# Editing a minibinder against a Chloroflexota dehydratase

The target is a dehydratase from Chloroflexota, possibly a single domain of it: MTGKFFDELEVGMKFKHGGRTVTEMDNVLFSALTMNTQPLHVNEDFASKTEFGQRLVNGVFTFGLVVGLTVSDLTEGTIVANLGYDKIVHPNPVFHGDTIYAESEIIEKRESKSRPNAGLVRIKCWGKKPDGTIVVEFERTVMFLKSSKVGRLES

The starting design is a helical minibinder of 68 residues: SDQKPRNLENVIKSLEGIRRRSNPREQRLLQEAIDDLREIIREIRRGDDAARARTMGRLVDVVIELYR

A model of the two together, with the target as the first chain:
Amino acid sequence: MTGKFFDELEVGMKFKHGGRTVTEMDNVLFSALTMNTQPLHVNEDFASKTEFGQRLVNGVFTFGLVVGLTVSDLTEGTIVANLGYDKIVHPNPVFHGDTIYAESEIIEKRESKSRPNAGLVRIKCWGKKPDGTIVVEFERTVMFLKSSKVGRLES
Amino acid sequence: SDQKPRNLENVIKSLEGIRRRSNPREQRLLQEAIDDLREIIREIRRGDDAARARTMGRLVDVVIELYR
């Protein structure tokens, strides 16, 4: 368990979570599982004739990957729930073979009025290529457990 | 329907290529995924939504194993 508790987080705190290379298997399986198999993502002949020149990785996959990359050092075992995501944009395309790194910044925190053992944290997240190109960015609200909670098993 | 069996054929083609380049464990799992996708195509074409939902469930299990 390596996530952070509410009391360990401060506004302005930054995380570099690590990264992962996106593969053809990732994109075609995700596209099939989520029923978004339009030719842009899965048909190389079609995609080769677009302005991208090759299959475009599903932007929702990239968003999900970045969220997943934040888990091990931010949220694993220390949150009640992700409450929402907003302001999701895909500024630049992702292709098979691209490596994406996730970063986060704590932008707001406040006590929960309804849950005395938890607090609300707003987090800005980015997915970036090694050269710094942003391929996804978004904000999220997460309810974190407090470090003062005895036992943690009450979550 | 919006399922578009032709689009799924492109997925199968990609997975066949990946399978040929994979280790033995991944080859078995990718073949299971391919077989499930082929069955899904048949179920779409005959309008058998209940069977398609069950086959999709099996496909999800295969994908989980591929990433374990």

The site centres on a helical stretch of the target, where E24 and D26 supply negative charge and M25, V28, L29, A32 and L33 form a nonpolar surface. The target's M35, T37, V42, N43 and R55 lie around it. The binder faces this site with helices 1 and 3. Every structure and effect on binding described here is a model's computed estimate, and none has been measured.

## Trial 1: I18→Y

Swapped into the starting design, I18→Y is predicted to impair binding severely. The binder's I18, in helix 1, rests against the target's E24 and M25. With tyrosine there, the model finds no reliable placement for the binder. A long, rigid ring probably cannot fit where the compact isoleucine sits.

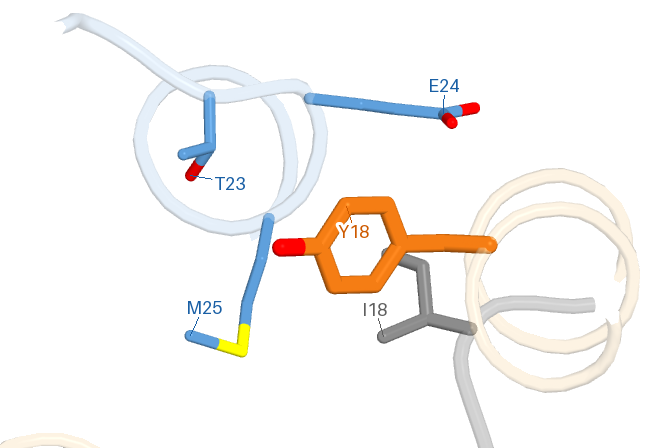
The I18→Y edit, with the old side chain in gray, the new one in orange and the target's T23, E24 and M25 in blue. In every panel, a dashed line is a polar contact in that particular model; only those that persist from model to model count as bonds in the text.

## Trial 2: R46→A

Variant R46→A behaves in the model much like the starting design, which stays the best design so far. Neither arginine nor alanine at this helix 2 position keeps up a contact with the target, so the long, charged side chain appears to contribute little to binding.

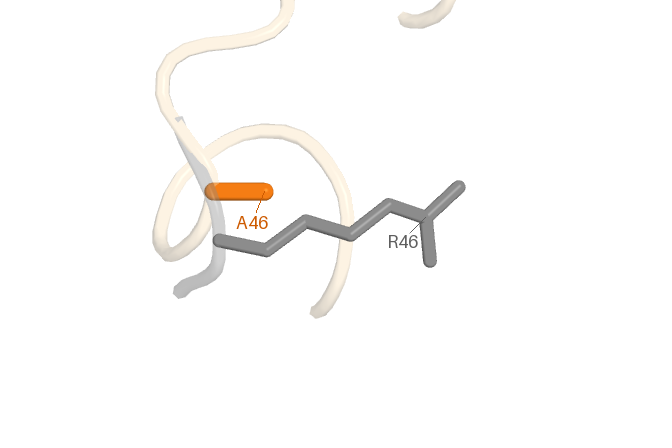
The R46→A edit, with no target residue near enough to draw.

## Trial 3: L8→I

L8→I makes predicted binding weaker. The binder's L8, in helix 1, only grazes the target's A32 and T37, yet the isoleucine variant has no trustworthy docked structure. Isoleucine is the same size as leucine but branches next to the backbone, which may fit less well here or make the helix less stable.

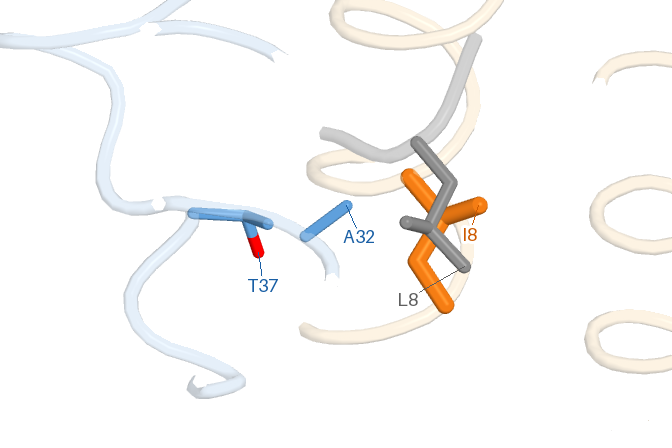
The L8→I edit beside the target's A32 and T37.

## Trial 4: L30→Y

Introduced into the best design so far, L30→Y is expected to damage binding badly. The binder's L30, in helix 2, just brushes the target's M25, and with tyrosine the binding mode becomes uncertain. So light a contact hardly explains the loss. The ring may instead disturb the way the binder's helices fit together.

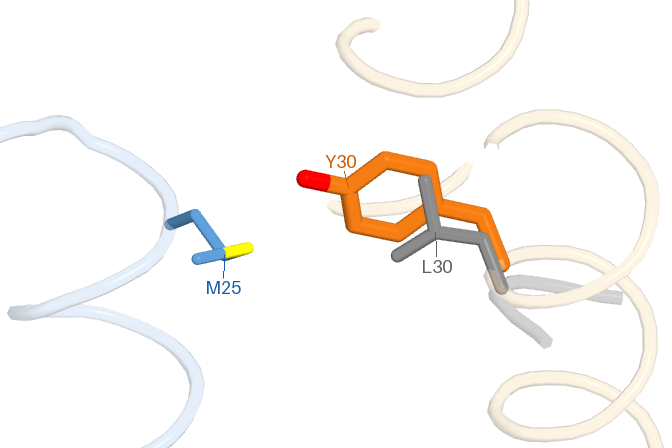
The L30→Y edit beside the target's M25.

## Trial 5: V11→T

Variant V11→T is modelled as a heavily compromised binder. The binder's V11, in helix 1, nestles against the target's V28 and V42, and the threonine variant cannot be docked with confidence. Threonine has nearly the shape of valine, with a hydroxyl replacing a methyl. The likely cost is burying that polar group against side chains that cannot hydrogen bond to it.

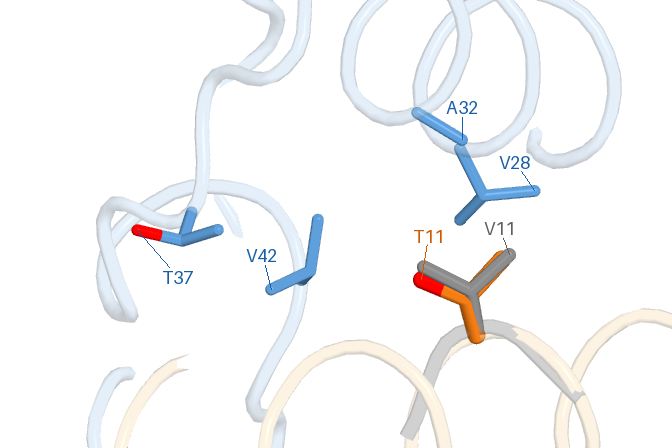
The V11→T edit among the target's V28, A32, T37 and V42.

## Trial 6: L15→Y

L15→Y makes computed binding far weaker. One helical turn beyond V11, the binder's L15 lies against the target's V28 and L29. Tyrosine leaves the model without a convincing complex. This nonpolar surface seems to suit leucine, with no room for a larger ring tipped by a hydroxyl.

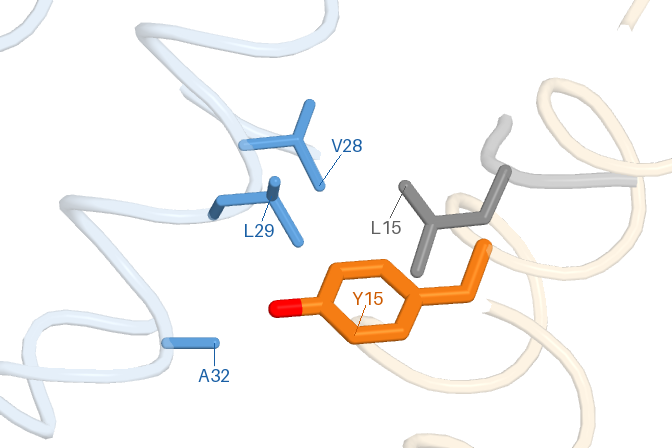
The L15→Y edit beside the target's V28, L29 and A32.

## Trial 7: K4→Q

Swapped into the best design so far, K4→Q is predicted to boost binding. The binder's K4, at the start of helix 1, has no lasting contact with the target, whereas glutamine lightly touches the target's M35 and T37. Across the interface, the binder's Y67, already hydrogen bonded to the target's D26, gains a bond to that residue's backbone. A neutral amide may sit more comfortably by the loop than a positive charge, letting the binder settle slightly. The edit is carried forward.

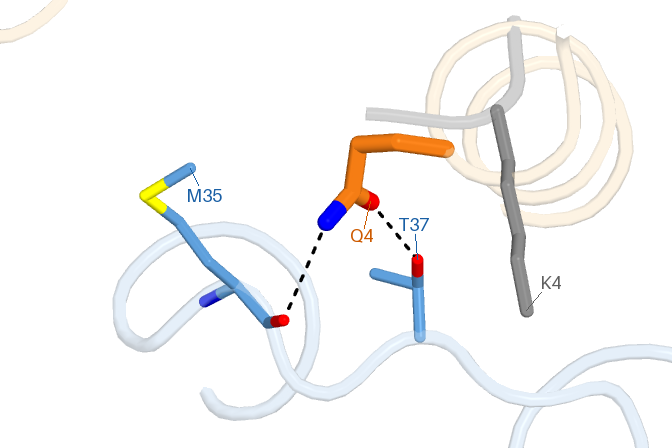
The K4→Q edit beside the target's M35 and T37.

## Trial 8: N23→S

Variant N23→S behaves in the model as a binder roughly equivalent to the best design so far, and it is not kept. Position 23 lies in the binder's loop after helix 1. Both side chains are small and polar, and neither makes a steady contact with the target.

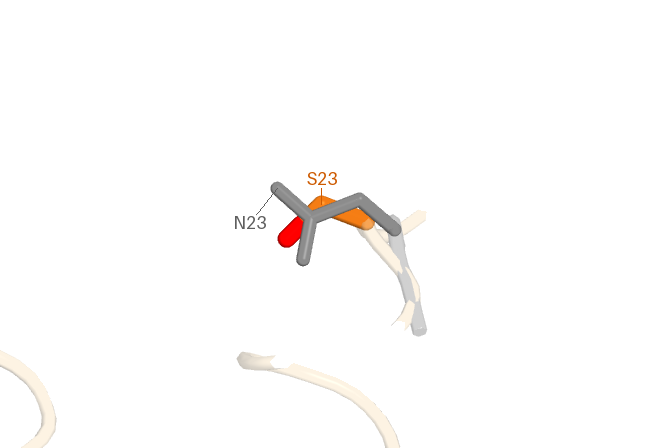
The N23→S edit, with no target residue close enough to appear.

## Trial 9: L8→K + N10→V + V11→T + L66→Y

L8→K + N10→V + V11→T + L66→Y makes predicted binding much weaker. Beforehand, the binder's L8 grazes the target's A32 and T37, N10 leans on V42 and N43, V11 meets V28 and V42, and L66, in helix 3, skims L29. Afterwards no dependable arrangement emerges. V11→T was very damaging alone in trial 5 and could be enough to explain this, so the other edits cannot be judged individually.

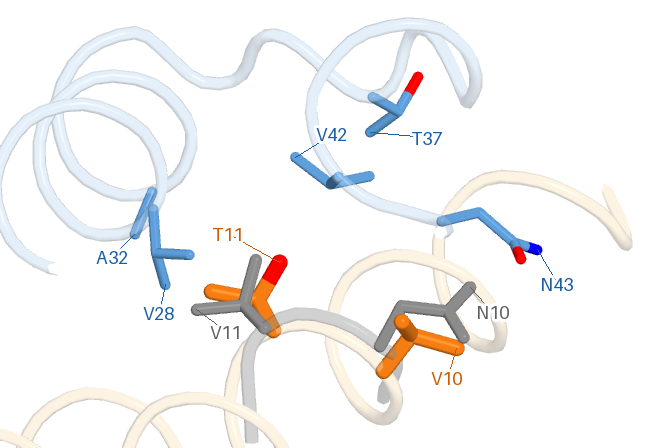
The V11→T and N10→V edits with the target's V28, A32, T37, V42 and N43.

## Trial 10: N7→S

Placed in the best design so far, N7→S is expected to impair binding. The binder's N7, in helix 1, lies against the target's T37 and hydrogen bonds to its backbone, and serine does both too. The binder's Q4 presses more firmly on T37, while its Y67 loses the bond to the backbone of the target's D26. Perhaps the shorter serine holds the loop at a different distance and tilts the binder, though these contacts explain the loss only partly.

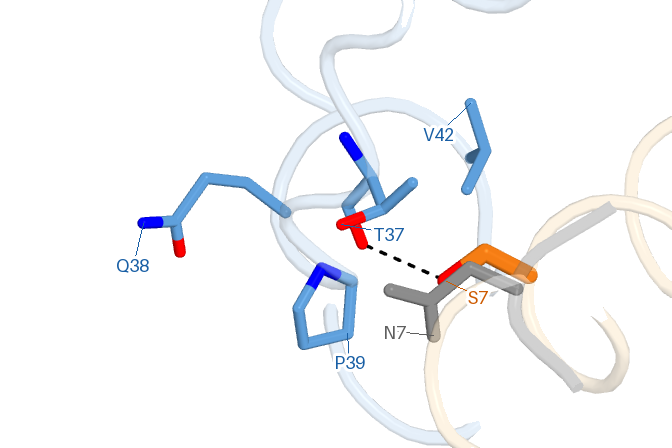
The N7→S edit beside the target's T37, Q38, P39 and V42.

## Trial 11: L59→W

Variant L59→W is modelled as a compromised binder. The binder's L59, in helix 3, sits against the target's L33, and tryptophan spreads over L29 and A32 as well. Elsewhere, however, the binder's S14 loses its hydrogen bond to the target's E24, and its V63 loses its hold on L33. The large ring probably wedges its neighbours away, so a residue can gain contacts while the interface as a whole suffers.

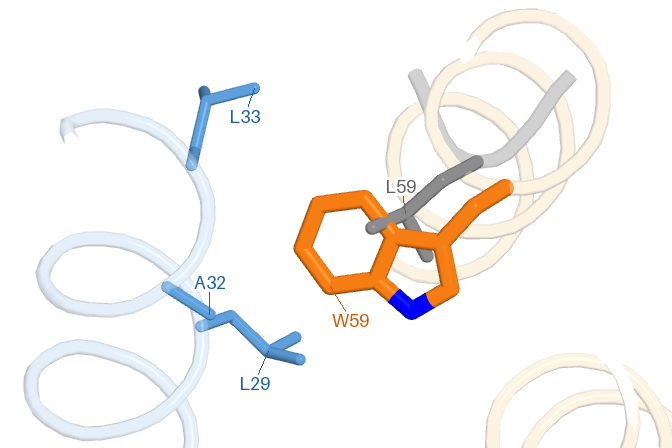
The L59→W edit beside the target's L29, A32 and L33.

## Trial 12: M56→K

M56→K makes computed binding far weaker. In the best design so far, the binder's M56, in helix 3, fits against the target's L33. Lysine makes only glancing contact with the target's L33 and M35. Although similarly long and flexible, it ends in a charge that prefers water, which probably makes it a poor cover for this greasy patch.

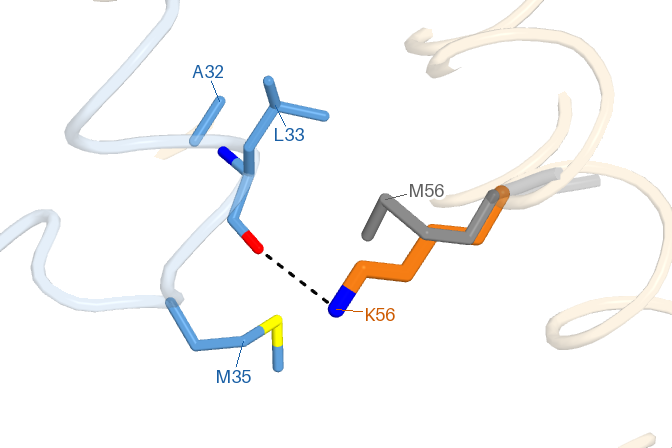
The M56→K edit near the target's A32, L33 and M35.

## Trial 13: V63→R

Swapped into the best design so far, V63→R is predicted to reduce binding. The binder's V63, in helix 3, touches both L29 and L33 of the target, while arginine keeps only L33. A long, charged side chain seems unable to reproduce the close fit of valine against these leucines.

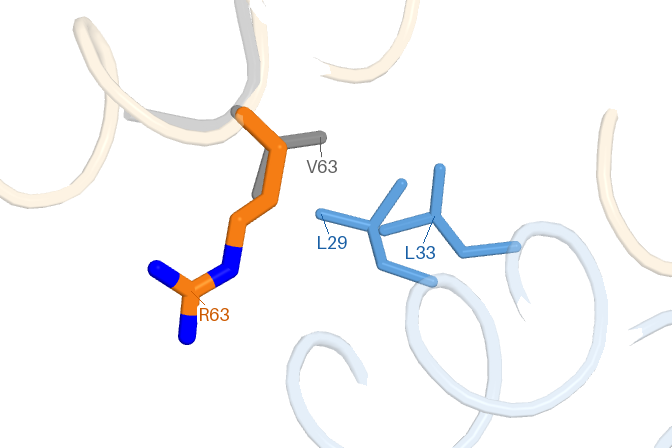
The V63→R edit beside the target's L29 and L33.

## Trial 14: N10→H

Variant N10→H behaves in the model as an improved binder. The binder's N10, in helix 1, rests on the target's V42 and N43. Histidine keeps those contacts and adds a hydrogen bond to N43. Its ring offers a flat face together with polar nitrogens, a plausible match for a spot where a nonpolar side chain adjoins an amide. The edit joins K4→Q in the best design so far.

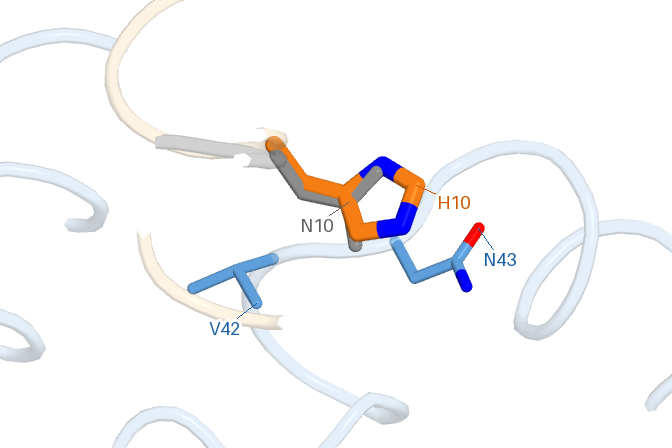
The N10→H edit beside the target's V42 and N43.

## Trial 15: V63→L

V63→L makes predicted binding much weaker. Like valine, leucine meets the target's L29 and L33, but over in helix 1 the binder's L15 comes away from the target's V28. The extra length may push the binder out of position. Together with the arginine in trial 13, this suggests that position 63 needs a short side chain, and that being nonpolar is not enough.

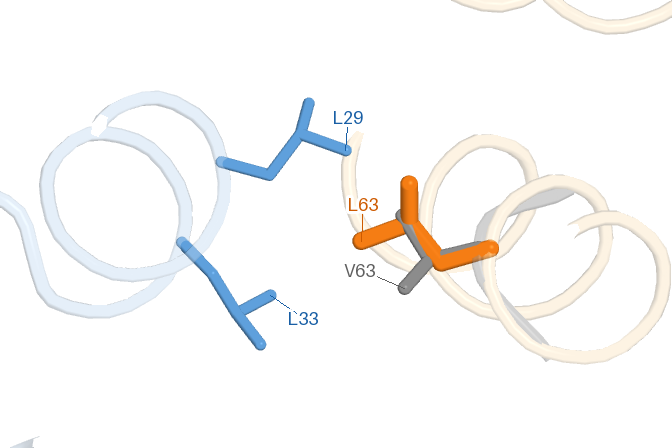
The V63→L edit beside the target's L29 and L33.

## Trial 16: I12→V + D36→L + D49→K + V60→T

Introduced into the best design so far, I12→V + D36→L + D49→K + V60→T is expected to boost binding. The binder's positions 12, 36 and 49, in helices 1, 2 and 3 respectively, have no steady target contact before or after. At position 60, threonine skims the target's L33 just as valine does. The binder's unedited L8 now sits more firmly against the target's T37. A small adjustment within the binder could be responsible, but the contacts leave the cause unclear and no single edit can be credited. All four are carried forward.

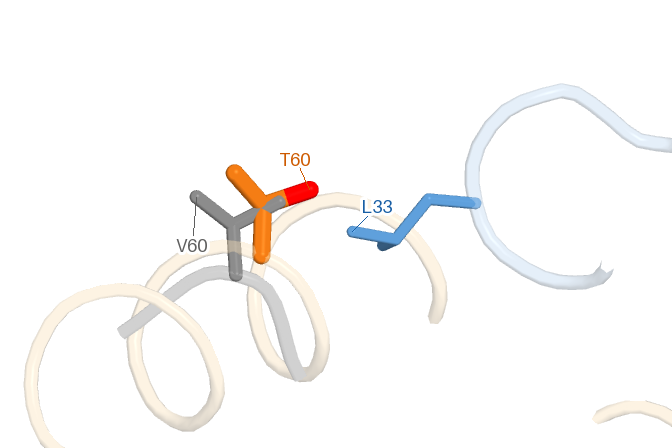
The V60→T edit beside the target's L33.

## Trial 17: D2→N

Variant D2→N is modelled as about equal to the best design so far, and it is not adopted. Neither side chain at this position in the binder's opening loop holds on to the target. The binder's Q4 gains a hydrogen bond to the backbone of the target's M35, but a bond at the rim, competing with water, may be worth little.

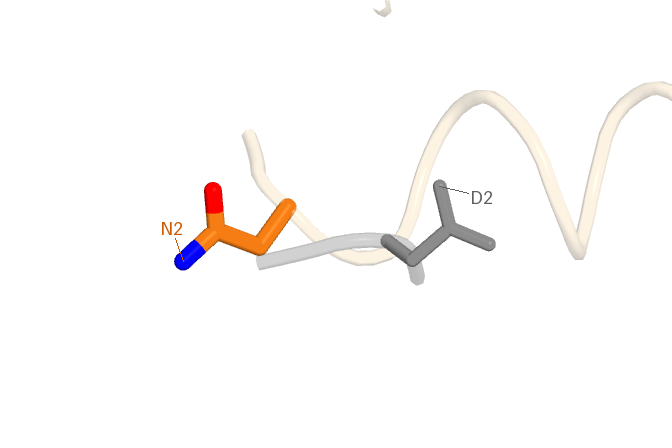
The D2→N edit, with no target residue within drawing range.

## Trial 18: M56→I

M56→I makes computed binding weaker. The binder's methionine lies against the target's L33, whereas isoleucine loses that contact and only brushes the target's M35. Isoleucine is nonpolar but shorter and stiffer. Since lysine also loosened the L33 contact in trial 12, the position appears to need both reach and nonpolar character.

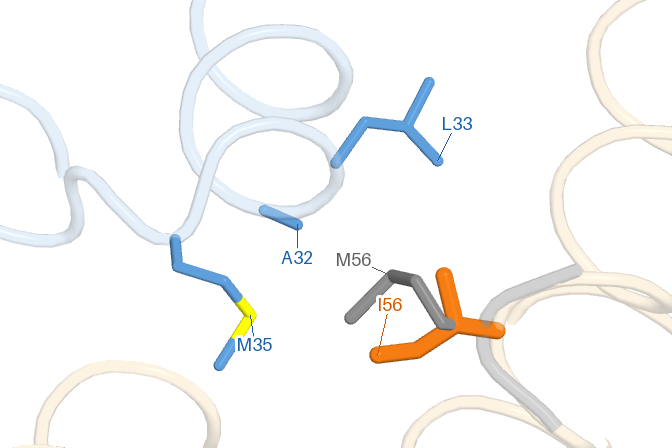
The M56→I edit near the target's A32, L33 and M35.

## Trial 19: Q4→D + L8→A + H10→I + I18→S

Swapped into the best design so far, Q4→D + L8→A + H10→I + I18→S is predicted to impair binding severely. Before the edits, the binder's Q4 grazes the target's M35 and T37, L8 rests on A32 and T37, H10 hydrogen bonds to N43, and I18 lies against E24 and M25. The variant has no credible docked structure. Alanine and serine shrink nonpolar side chains, isoleucine cannot make histidine's hydrogen bond, and aspartate brings a charge to the rim. Any of these helix 1 changes could contribute, and their effects cannot be separated.

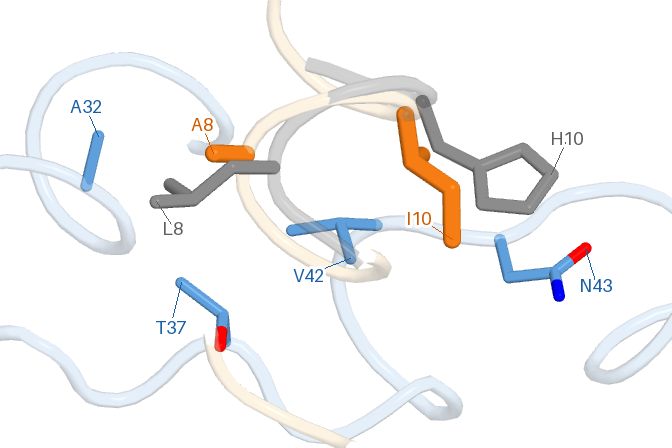
The H10→I and L8→A edits, with the variant laid onto the earlier design's pose, beside the target's A32, T37, V42 and N43.

## The final design

The best design overall comes from trial 16 and carries K4→Q + N10→H + I12→V + D36→L + D49→K + V60→T. It is predicted to bind far better than the starting design, and its interface is modelled with confidence.

Final sequence: SDQQPRNLEHVVKSLEGIRRRSNPREQRLLQEAIDLLREIIREIRRGDKAARARTMGRLTDVVIELYR

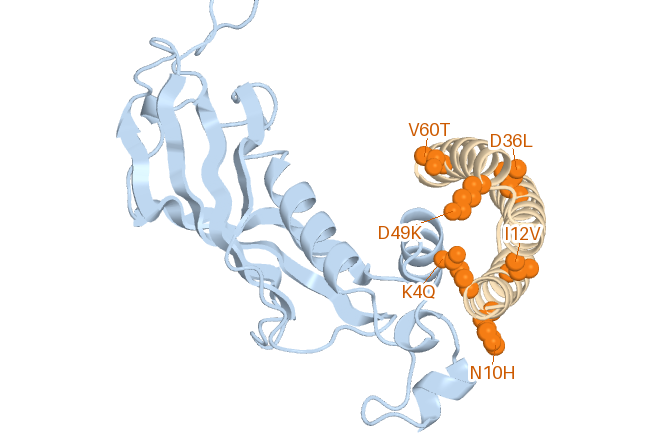
The whole final complex, with the target in pale blue, the binder in pale orange and the side chains that differ from the start as orange spheres.

## What this target wants from a binder

The predictions favor a closely fitted, nonpolar centre. In helix 1, the binder's L8 covers the target's A32 and T37, V11 covers V28 and V42, L15 covers V28 and L29, and I18 covers E24 and M25. In helix 3, the long, flexible M56 and the medium-sized L59 meet the target's L33, while the short V63 meets both L29 and L33.

Around that centre, they favor polar side chains of suitable reach: glutamine at binder position 4 by the target's M35 and T37, asparagine at 7 for the T37 backbone, and histidine at 10 for N43. The binder's S14 hydrogen bonds to the target's E24 and R55, its R21 forms a salt bridge with E24, and its Y67 lies on M25 and bonds to D26. These last three persist from the start but were never edited, so their best identities are untested.

The predictions argue against large aromatic rings at binder positions 15, 18, 30 and 59, a hydroxyl at 11, and positive charge at 56 or 63. Even the mild-looking L8→I, M56→I and V63→L are disfavored, so the fit appears to depend on each side chain's shape as well as its chemistry.